The target is a Nudix hydrolase domain-containing protein from the Parcubacteria group.

Target sequence: MITPSLSDLDQIRNAGFRPQIVGCLLADKKILFVYKKEHELWQLPQGGIDNKETLEQAFFREMAEELGAELVISISKELQVVGEDEMKFSAAKQGSRELKNDAGKEIFMVGKKYFFVAVQVKAEVFDLANSEFNDFEWSTFEEAEKLCKKIYQHEKKRVTLKALGQLQTSGLL

Starting nanobody, numbered sequentially along the chain: QVQLQESGGGLVQAGGSLRLSCAVSGISVSTADMYWYRQAPGKQRELVAIILDIGLSIYADSAKGRFTISRDNTKNTVYLQMDNLKPEDTAVYYCNAEKGGVQYWGQGTQVTVSS

Backbone model:
């Protein structure tokens, strides 16, 4: 997969999609899932790519914000985009959220474009004290599939299953 | 030969400000990951701030909102601006560079914050 350029990311916004990263943090053929008790939700760490921000910048910013600055030291600099998923909202949800391009023009938001970003991490150093999550699990592919069945949000479940499939096909998970 | 030299430490009253500098030679600060760590007496060295080669700044919780890491590529220098200093910020501050899997350390500069 080719990493999208700043121009590619802004073309995605001009087409009505908010670009997003999905963090596929890997150690020993396991992937990191995180749990937020407030929403009773297991998920892959993820977040939006801000205007004028490269995919790499967004990845490290989101990982530091969600999982703590110390984890960033353990992340390999070799990021790999292993797949993507473009998800259009139902008609009732379209336009309900703000989206602007890099020039500041308001765009009618119709959905999200996810990029699955795989990276190797040293699993031995992980502390939730500096994260917004209450729990975590390093999951095999089979364990991750079971966690995905607990994701009640249809769109998030679909995106997560697609990410796992791409990782397995690539031999990473 | 890579060298990192910290400066700008000293004694300051609580609530005050200091700007630390790390002058780097032998590698470019624009192509390395640059770090500030600190170590108080009897404590383990802890991360304060990072500026990645891609330009992203990341802060430990103790530094967020008070400290700012930056770099000047023309002077090949990294800075740590420290505002609203507290006695618990008293420590030796170390500059660290990582490039190509190799780490380089400065000798440190003392910051002492009086109450």
């Amino acid at each position: 997969m080719i990493t999208p350029s700043l121009s590619d990311l802004d073309q995605i916004r001009n087409a009505g999609f908010r670009p997003q990263i999905v963090g596929c943090l890997l150690a020993d053929k396991k992937i990191l899932f995180v749990y937020k008790k407030e929403h009773e939700l297991w998920q892959l760490p993820q977040g939006g790519i801000d205007n004028k921000e490269t995919l790499e910048q967004a990845f490290f910013r989101e990982m530091a914000e969600e999982l703590g600055a110390e984890l960033v030291i353990s992340i390999s600099k070799e990021l790999q985009v292993v797949g993507e998923d473009e998800m259009k909202f139902s008609a009732a949800k379209q336009g309900s959220r703000e989206l602007k391009n890099d020039a500041g023009k308001e765009i009618f938001m119709v959905g999200k474009k996810y990029f699955f970003v795989a990276v190797q991490v040293k699993a031995e150093v992980f502390d939730l004290a500096n994260s917004e999550f209450n729990d975590f699990e390093w999951s095999t592919f089979e364990e991750a599939e079971k966690l995905c069945k607990k994701i009640y949000q249809h769109e998030k479940k679909r995106v997560t299953l697609k990410a796992l499939g791409q990782l397995q096909t690539s031999g990473l998970l | 030969q890579v060298q990192l030299q910290e400066s700008g430490g000293g004694l300051v009253q609580a609530g005050g400000s200091l700007r630390l500098s790390c002058a780097v030679s032998g590698i470019s600060v624009s192509t390395a990951d640059m770090y500030w760590y600190r170590q108080a007496p009897g404590k383990q060295r802890e991360l304060v701030a990072i500026i990645l080669d891609i330009g992203l700044s990341i802060y430990a919780d103790s530094a967020k909102g008070r400290f700012t890491i930056s770099r000047d590529n023309t002077k090949n220098t990294v800075y740590l601006q420290m505002d609203n200093l507290k006695p618990e910020d008293t420590a030796v501050y170390y500059c660290n560079a990582e490039k190509g899997g190799v780490q380089y350390w400065g000798q440190g500069t003392q910051v002492t914050v009086s109450s």

All structures and outcomes here are computed, so every verdict on binding is a prediction rather than a measurement.

## Mutant 1: positions 50 and 59

Q: The binder's Ile50, in CDR2, rests against target Val72, while its Tyr59 grazes target Ala69. What happens with Ile50 to Val and Tyr59 to Trp?

A: The mutant ranks far worse than the starting design, which remains the running best. It has no reliable modelled position on the target, so there are no new contacts to read. Valine may be too short or tryptophan too bulky, but the pair cannot tell us which.

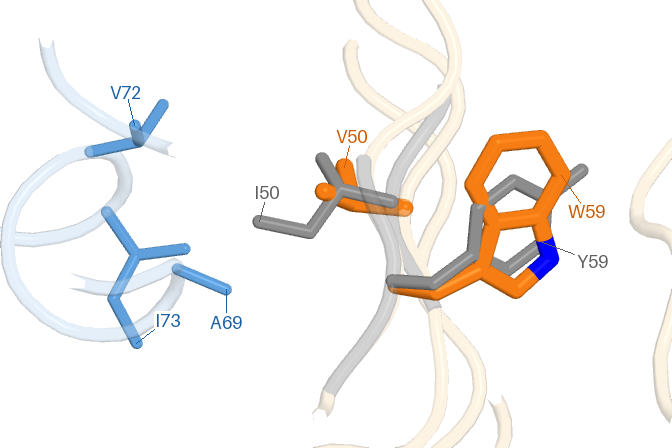
Ile50 to Val and Tyr59 to Trp near target Ala69, Val72 and Ile73, with old side chains gray, new ones orange and target residues blue. Throughout, dashed lines are the polar contacts of just the one model drawn; the text follows the consensus of the predictions, so the two can differ.

## Mutant 2: positions 33, 35 and 52

Q: In CDR1, binder Asp33 forms a salt bridge with target Lys77 and Tyr35 brushes target Ile73. In CDR2, Leu52 lies against target Phe60. How do Asp33 to Tyr, Tyr35 to Ile and Leu52 to Arg fare?

A: Predicted affinity decreases sharply, and the binding arrangement becomes uncertain. Removing a negative charge beside target Lys77 while putting a positive one at a hydrophobic contact could both be costly.

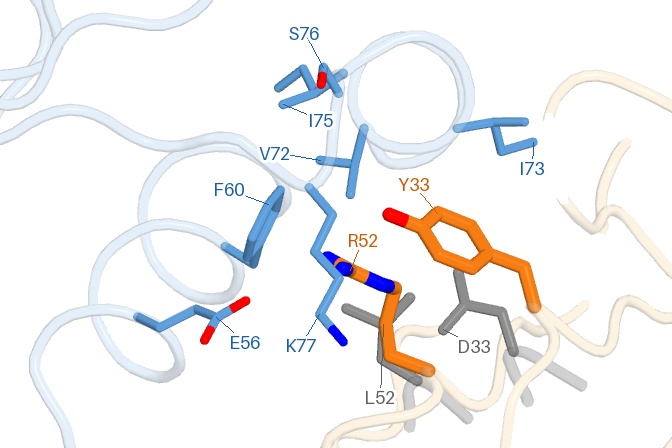
Leu52 to Arg and Asp33 to Tyr, with target residues including Phe60 and Lys77.

## Mutant 3: positions 52, 54 and 56

Q: Binder Leu52 touches target Phe60, and Leu56 touches target Phe60 and Arg61. Binder Ile54 sits against target Glu56 and Gln57, with a backbone hydrogen bond to the latter. What about Leu52 to Phe, Ile54 to Phe and Leu56 to Ala?

A: The predicted effect is strongly negative, and no trustworthy complex emerges. Adding two rings and trimming a leucine probably spoils the fit of CDR2 against this helical surface.

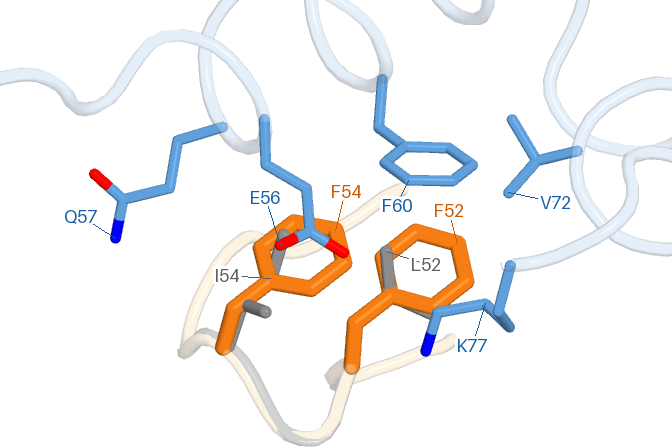
Ile54 to Phe and Leu52 to Phe, laid onto the earlier design's pose, near target Glu56, Gln57, Phe60, Val72 and Lys77.

## Mutant 4: position 52

Q: Binder Leu52 contacts target Phe60. What does Leu52 to Met do on its own?

A: It is predicted to bind better and becomes the running best. Met52 keeps the contact with target Phe60 and also reaches target Lys77. Its longer, unbranched and flexible side chain plausibly spans the space between them while staying hydrophobic.

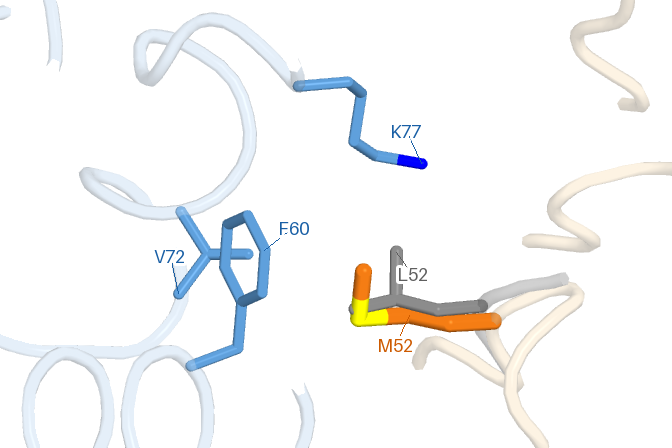
Leu52 to Met beside target Phe60, Val72 and Lys77.

## Mutant 5: positions 28, 55 and 57

Q: Binder Ser28 in CDR1, and Gly55 and Ser57 in CDR2, have no consistent contact with the target. Do Ser28 to Thr, Gly55 to Asp and Ser57 to Thr matter?

A: The mutant ranks better, and all three substitutions join Met52 in the running best. None of the new residues touches the target steadily, so contacts do not explain the gain. An effect on loop shape is possible.

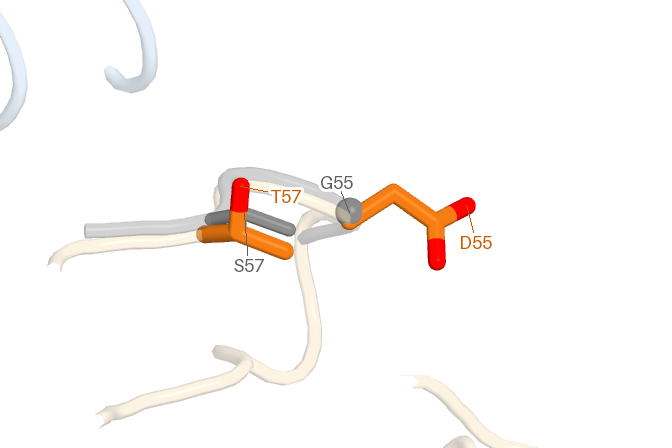
Gly55 to Asp and Ser57 to Thr, with no target residue close enough to be drawn.

## Mutant 6: position 54

Q: Binder Ile54 nestles against target Glu56 and Gln57, and its backbone hydrogen-bonds to Gln57. How does Ile54 to Phe fare alone?

A: It is expected to hurt a great deal. Phe54 retains those interactions and even adds target Phe60, so extra contact is no guarantee of a better design. The flat ring may suit this spot less well than the compact, branched isoleucine.

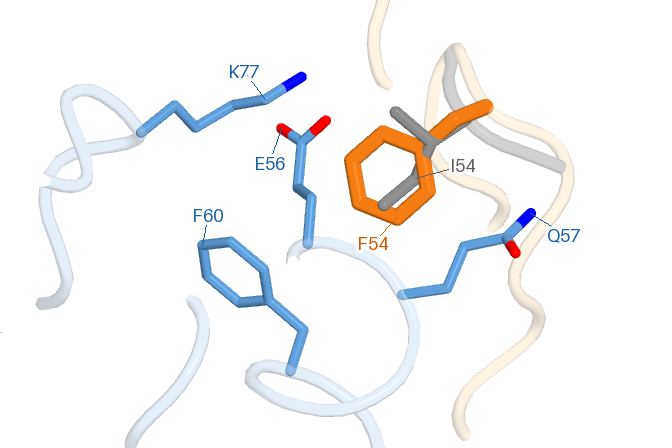
Ile54 to Phe near target Glu56, Gln57, Phe60 and Lys77.

## Mutant 7: positions 50, 53 and 56

Q: In the running best, binder Ile50 only skims target Ala69, Val72 and Ile73. Binder Asp53 forms a salt bridge with target Lys77, and Leu56 meets target Phe60 and Arg61. What follows from Ile50 to Ala, Asp53 to Ser and Leu56 to Ile?

A: Predicted affinity decreases greatly. Ala50 and Ser53 make no lasting contact, and Ile56 trades target Arg61 for Gln57. Binder Tyr35 gains target Ile73 and Ile54 gains target Phe60, but Ile58 loses target Val72. Thinner coverage around Val72 may contribute, though no substitution can be singled out.

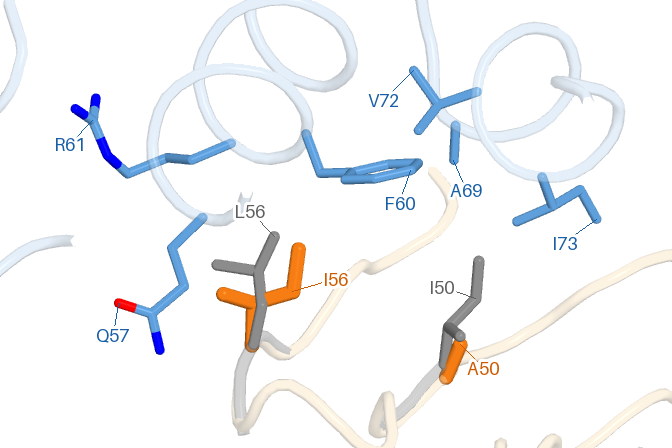
Leu56 to Ile and Ile50 to Ala near target Gln57, Phe60, Arg61, Ala69, Val72 and Ile73.

## Mutant 8: positions 53 and 99

Q: Binder Asp53 pairs with target Lys77, while binder Lys99, in CDR3, has no stable target partner. What comes of Asp53 to Ser with Lys99 to Tyr?

A: The predicted effect is positive, and both substitutions enter the running best. Neither new residue holds a contact with the target, but binder Glu98 now forms a salt bridge with Lys77. Removing a competing acid, or the positive charge next to Glu98, may encourage this handover.

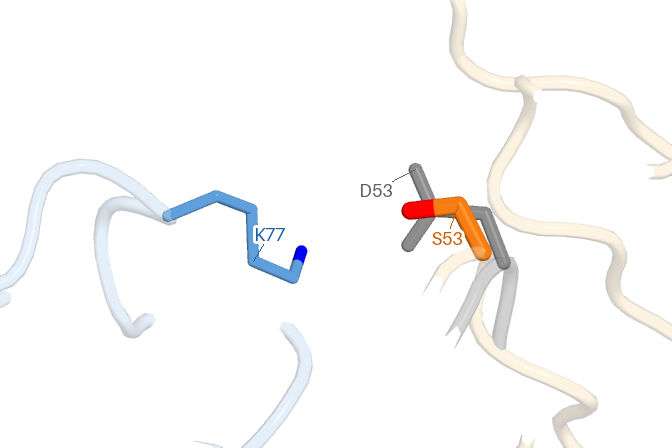
Asp53 to Ser beside target Lys77.

## Mutant 9: positions 50, 59 and 98

Q: Binder Ile50 leans on target Val72, Tyr59 lightly touches target Ala69, and Glu98 pairs with target Lys77. How do Ile50 to Met, Tyr59 to Arg and Glu98 to Asp compare?

A: They rank far worse, and the binder shifts on the target. Met50 and Arg59 keep their predecessors' contacts, but Asp98 loses the salt bridge. Aspartate is one carbon shorter than glutamate and may not reach, although the other substitutions could also drive the shift.

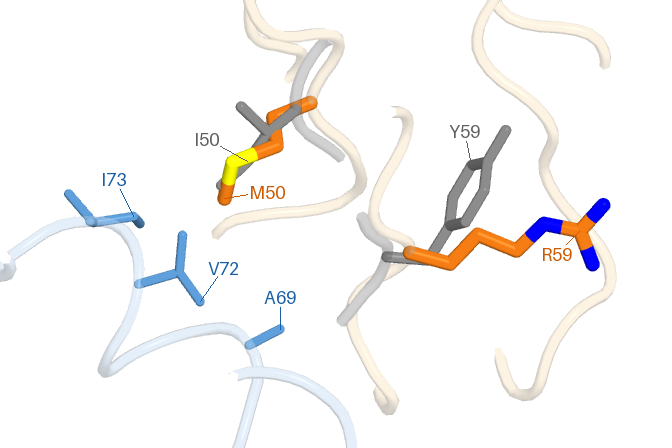
Ile50 to Met and Tyr59 to Arg near target Ala69, Val72 and Ile73.

## Mutant 10: positions 56, 58 and 59

Q: Binder Leu56 now lies against target Gln57, Phe60 and Arg61. Binder Ile58 covers target Ala64, Ala69 and Val72, and Tyr59 grazes Ala69. What about Leu56 to Trp, Ile58 to Pro and Tyr59 to Asp?

A: This mutant is predicted to bind much worse, and it docks differently. Trp56 sits among target Phe141, Glu145, Leu161, Leu164 and Gly165, hydrogen-bonding to Glu145. Pro58 meets target Leu161, and Asp59 meets target Lys149. The large ring and the proline, which restricts the backbone, probably disrupt the surface that matched the original site.

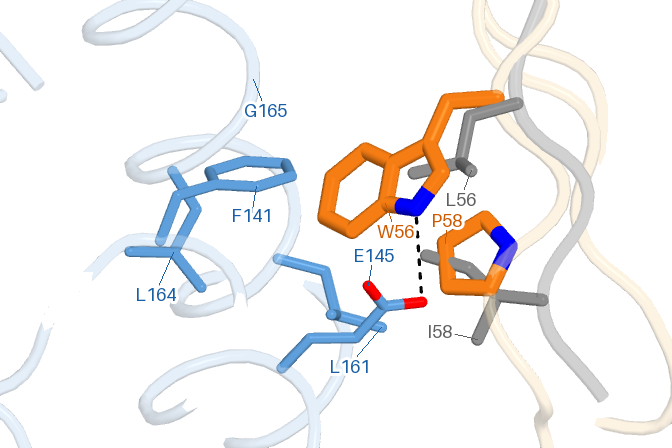
Leu56 to Trp and Ile58 to Pro, with the old binder laid onto the new pose, near target Phe141, Glu145, Leu161, Leu164 and Gly165.

## Mutant 11: positions 52 and 54

Q: Binder Met52 spans target Phe60 and Lys77, and Ile54 contacts target Glu56 and Gln57. What happens with Met52 to Phe and Ile54 to Phe?

A: The pair is expected to hurt badly. Both rings keep the old contacts, with Phe52 adding target Val72 and Phe54 adding target Phe60. Binder Tyr35 gains target Ile73, while Tyr37 loses it and Ile50 loses Val72, suggesting that the bulk displaces other packing. Phe54 was already costly alone, so the effect of Phe52 remains unclear.

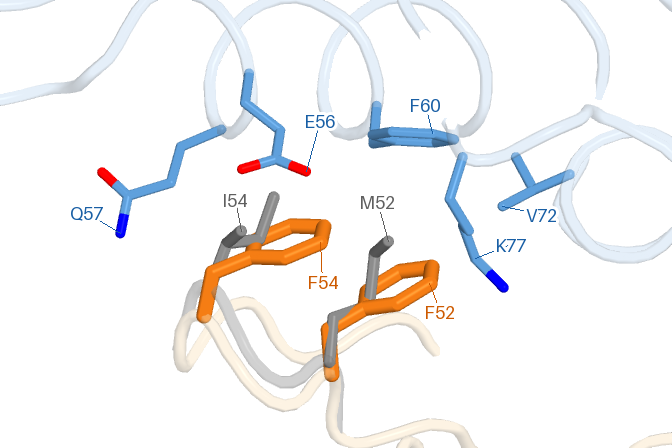
Ile54 to Phe and Met52 to Phe near target Glu56, Gln57, Phe60, Val72 and Lys77.

## Mutant 12: positions 33 and 54

Q: Binder Asp33 makes a salt bridge with target Lys77, and Ile54 rests on target Glu56 and Gln57. How do Asp33 to Ile and Ile54 to Val fare?

A: Predicted affinity decreases steeply, and the binder cannot be placed with confidence. Isoleucine offers no charge to pair with the lysine, and valine offers less surface to the helix. Either loss could be responsible.

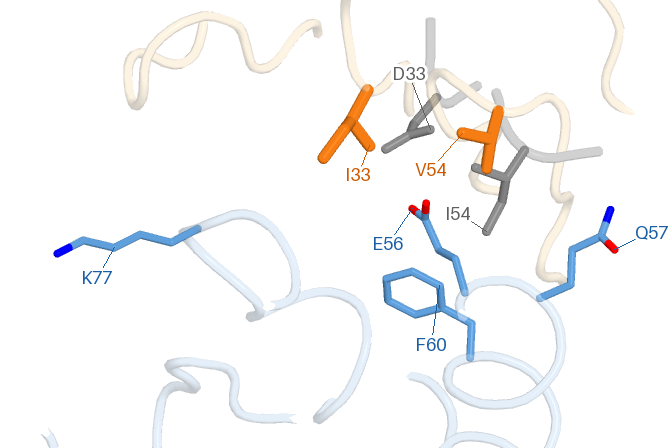
Ile54 to Val and Asp33 to Ile near target Glu56, Gln57, Phe60 and Lys77.

## Mutant 13: positions 50, 55 and 56

Q: Binder Ile50 contacts target Val72, Asp55 now just brushes target Gln57, and Leu56 meets target Gln57, Phe60 and Arg61. What do Ile50 to Leu, Asp55 to Leu and Leu56 to Val do?

A: The mutant ranks worse. Leu50 only skims target Ile73, Leu55 has no regular partner, and Val56 no longer reaches target Arg61. In the binder's framework, Tyr37 loses target Ile73 and Leu47 loses target Ala69. The fit seems to loosen, a reminder that aliphatic side chains differ in shape.

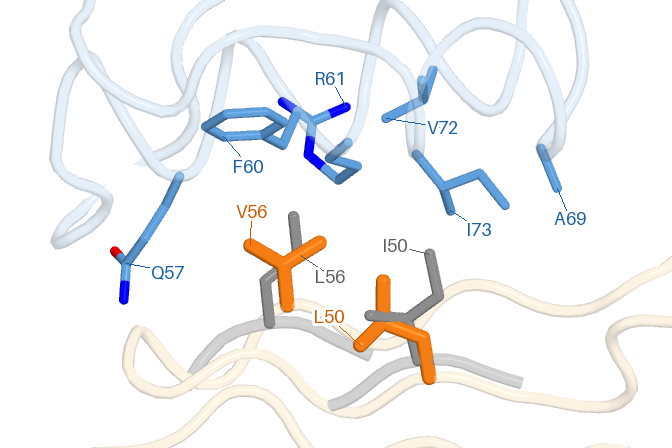
Leu56 to Val and Ile50 to Leu near target Gln57, Phe60, Arg61, Ala69, Val72 and Ile73.

## Mutant 14: positions 52 and 55

Q: Binder Met52 touches target Phe60 and Lys77, and Asp55 grazes target Gln57. What if Met52 to Leu and Asp55 to Gly restore the starting residues?

A: The predicted effect is large and negative. Leu52 keeps target Phe60 but loses Lys77, and Gly55 makes no steady contact. This agrees with the idea from mutant 4 that methionine's reach matters, though the glycine may share the cost.

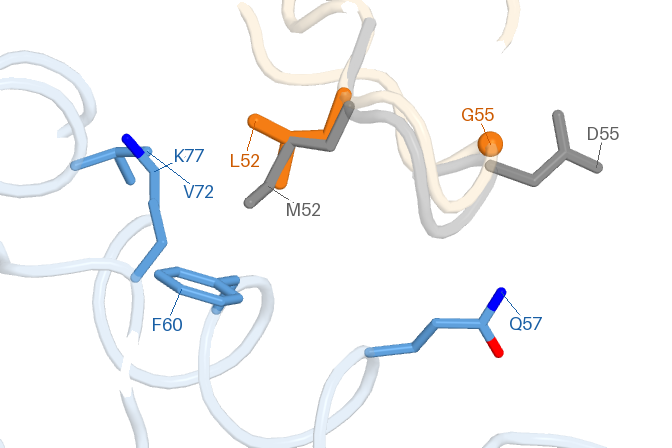
Met52 to Leu and Asp55 to Gly near target Gln57, Phe60, Val72 and Lys77.

## Mutant 15: position 54

Q: Binder Ile54 presses against target Glu56 and Gln57, both polar residues. How does Ile54 to His fare?

A: It is predicted to bind far worse. His54 preserves the packing and the backbone hydrogen bond, and adds a hydrogen bond to target Glu56. The contacts alone do not account for the drop. As with phenylalanine, a flat ring may be a poor replacement for isoleucine here.

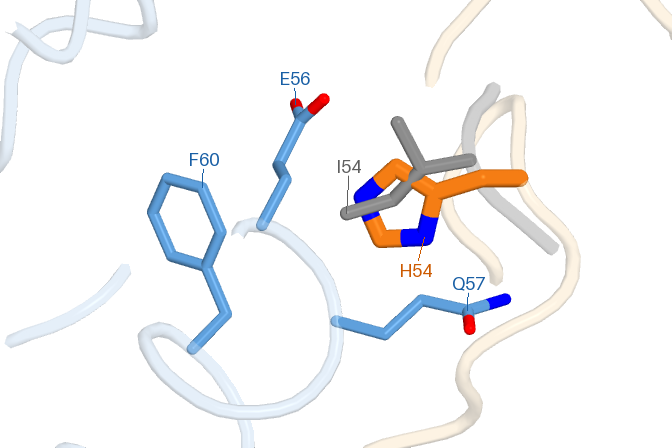
Ile54 to His beside target Glu56, Gln57 and Phe60.

## Mutant 16: position 54

Q: Binder Ile54 touches target Gln57 and the negatively charged target Glu56. What does Ile54 to Lys do?

A: It ranks far worse, with no dependable docking arrangement. A salt bridge might look plausible, but isoleucine probably uses the carbon-rich stems of these target side chains as a packing surface. A long, charged lysine would be a poor substitute in that role.

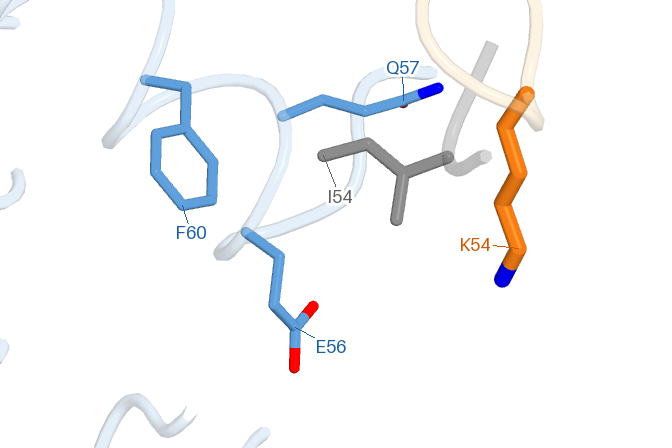
Ile54 to Lys beside target Glu56, Gln57 and Phe60.

## Mutant 17: positions 55 and 56

Q: Binder Asp55 lightly contacts target Gln57, and Leu56 fits against target Gln57, Phe60 and Arg61. What about Asp55 to Glu with Leu56 to Tyr?

A: The substitutions are expected to hurt severely, and the modelled complex is too uncertain to interpret. Tyrosine may be too large for the leucine's place, but the longer acid cannot be ruled out.

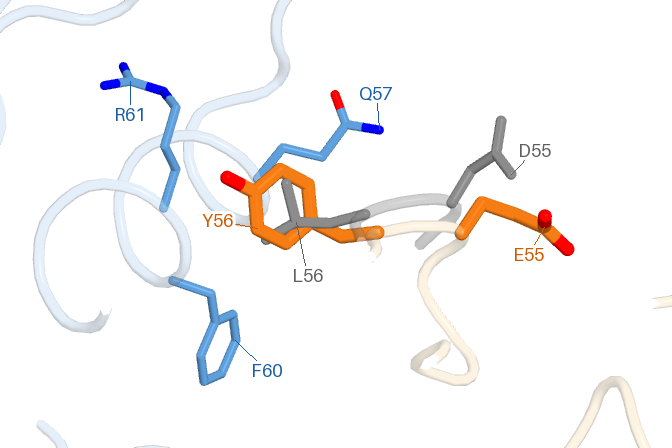
Leu56 to Tyr and Asp55 to Glu near target Gln57, Phe60 and Arg61.

## Mutant 18: position 55

Q: Binder Asp55 makes only glancing contact with target Gln57. What does Asp55 to Gly do by itself?

A: Predicted affinity decreases, though less than when Met52 was also reverted. Gly55 has no consistent contact, and neighboring binder Leu56 loses target Gln57. Aspartate may therefore help indirectly, by steadying a loop that glycine leaves more flexible.

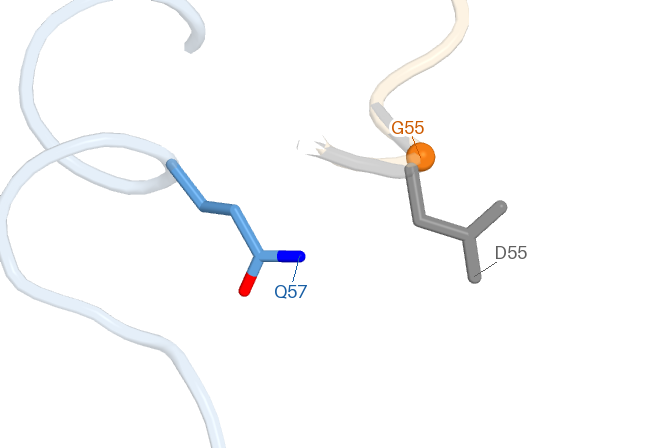
Asp55 to Gly beside target Gln57.

## What this target wants

The overall best is mutant 8, which ranks far better than the start and has a confidently predicted interface. It carries Ser28 to Thr, Leu52 to Met, Asp53 to Ser, Gly55 to Asp, Ser57 to Thr and Lys99 to Tyr.

Final sequence: QVQLQESGGGLVQAGGSLRLSCAVSGITVSTADMYWYRQAPGKQRELVAIIMSIDLTIYADSAKGRFTISRDNTKNTVYLQMDNLKPEDTAVYYCNAEYGGVQYWGQGTQVTVSS

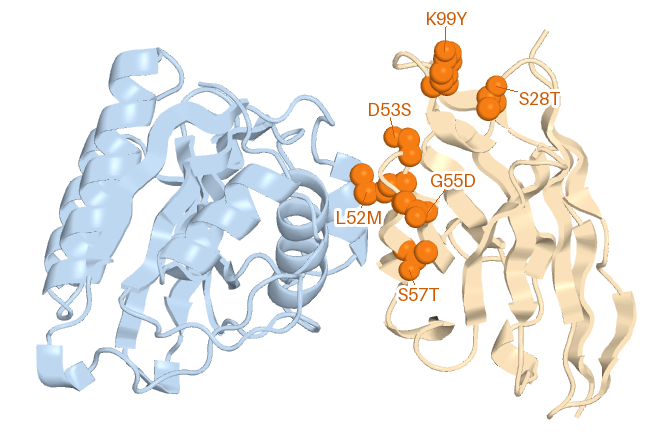
The final complex, with the target pale blue, the binder pale orange and side chains that differ from the start as orange spheres.

The predictions favor a closely fitted, nonaromatic hydrophobic face on CDR2, laid against the target's helices. Binder Met52 spans target Phe60 and Lys77, Ile54 meets target Glu56 and Gln57, and Leu56 meets target Gln57, Phe60 and Arg61. Binder Ile50 and Ile58 cover target Val72, with Ile58 extending to Ala64 and Ala69. Single substitutions support Met52, Ile54 and the loop residue Asp55, while the case for the others rests on combinations.

Around target Lys77, which sits in a loop, the favored arrangement has salt bridges from binder Asp33 and Glu98 and a hydrogen bond from Tyr35. The framework completes the interface: binder Leu47 lies against target Ala69, Glu70 and Ile73, Tyr37 against target Ile73, and Asp61 against target Asn130.

The predictions argue against rings or lysine at binder position 54 and glycine at 55. More tentatively, they disfavor replacing Ile50 or Leu56, removing the charge at 33 and shortening the acid at 98. On this surface, they reward side chains of suitable shape and reach more than added contacts.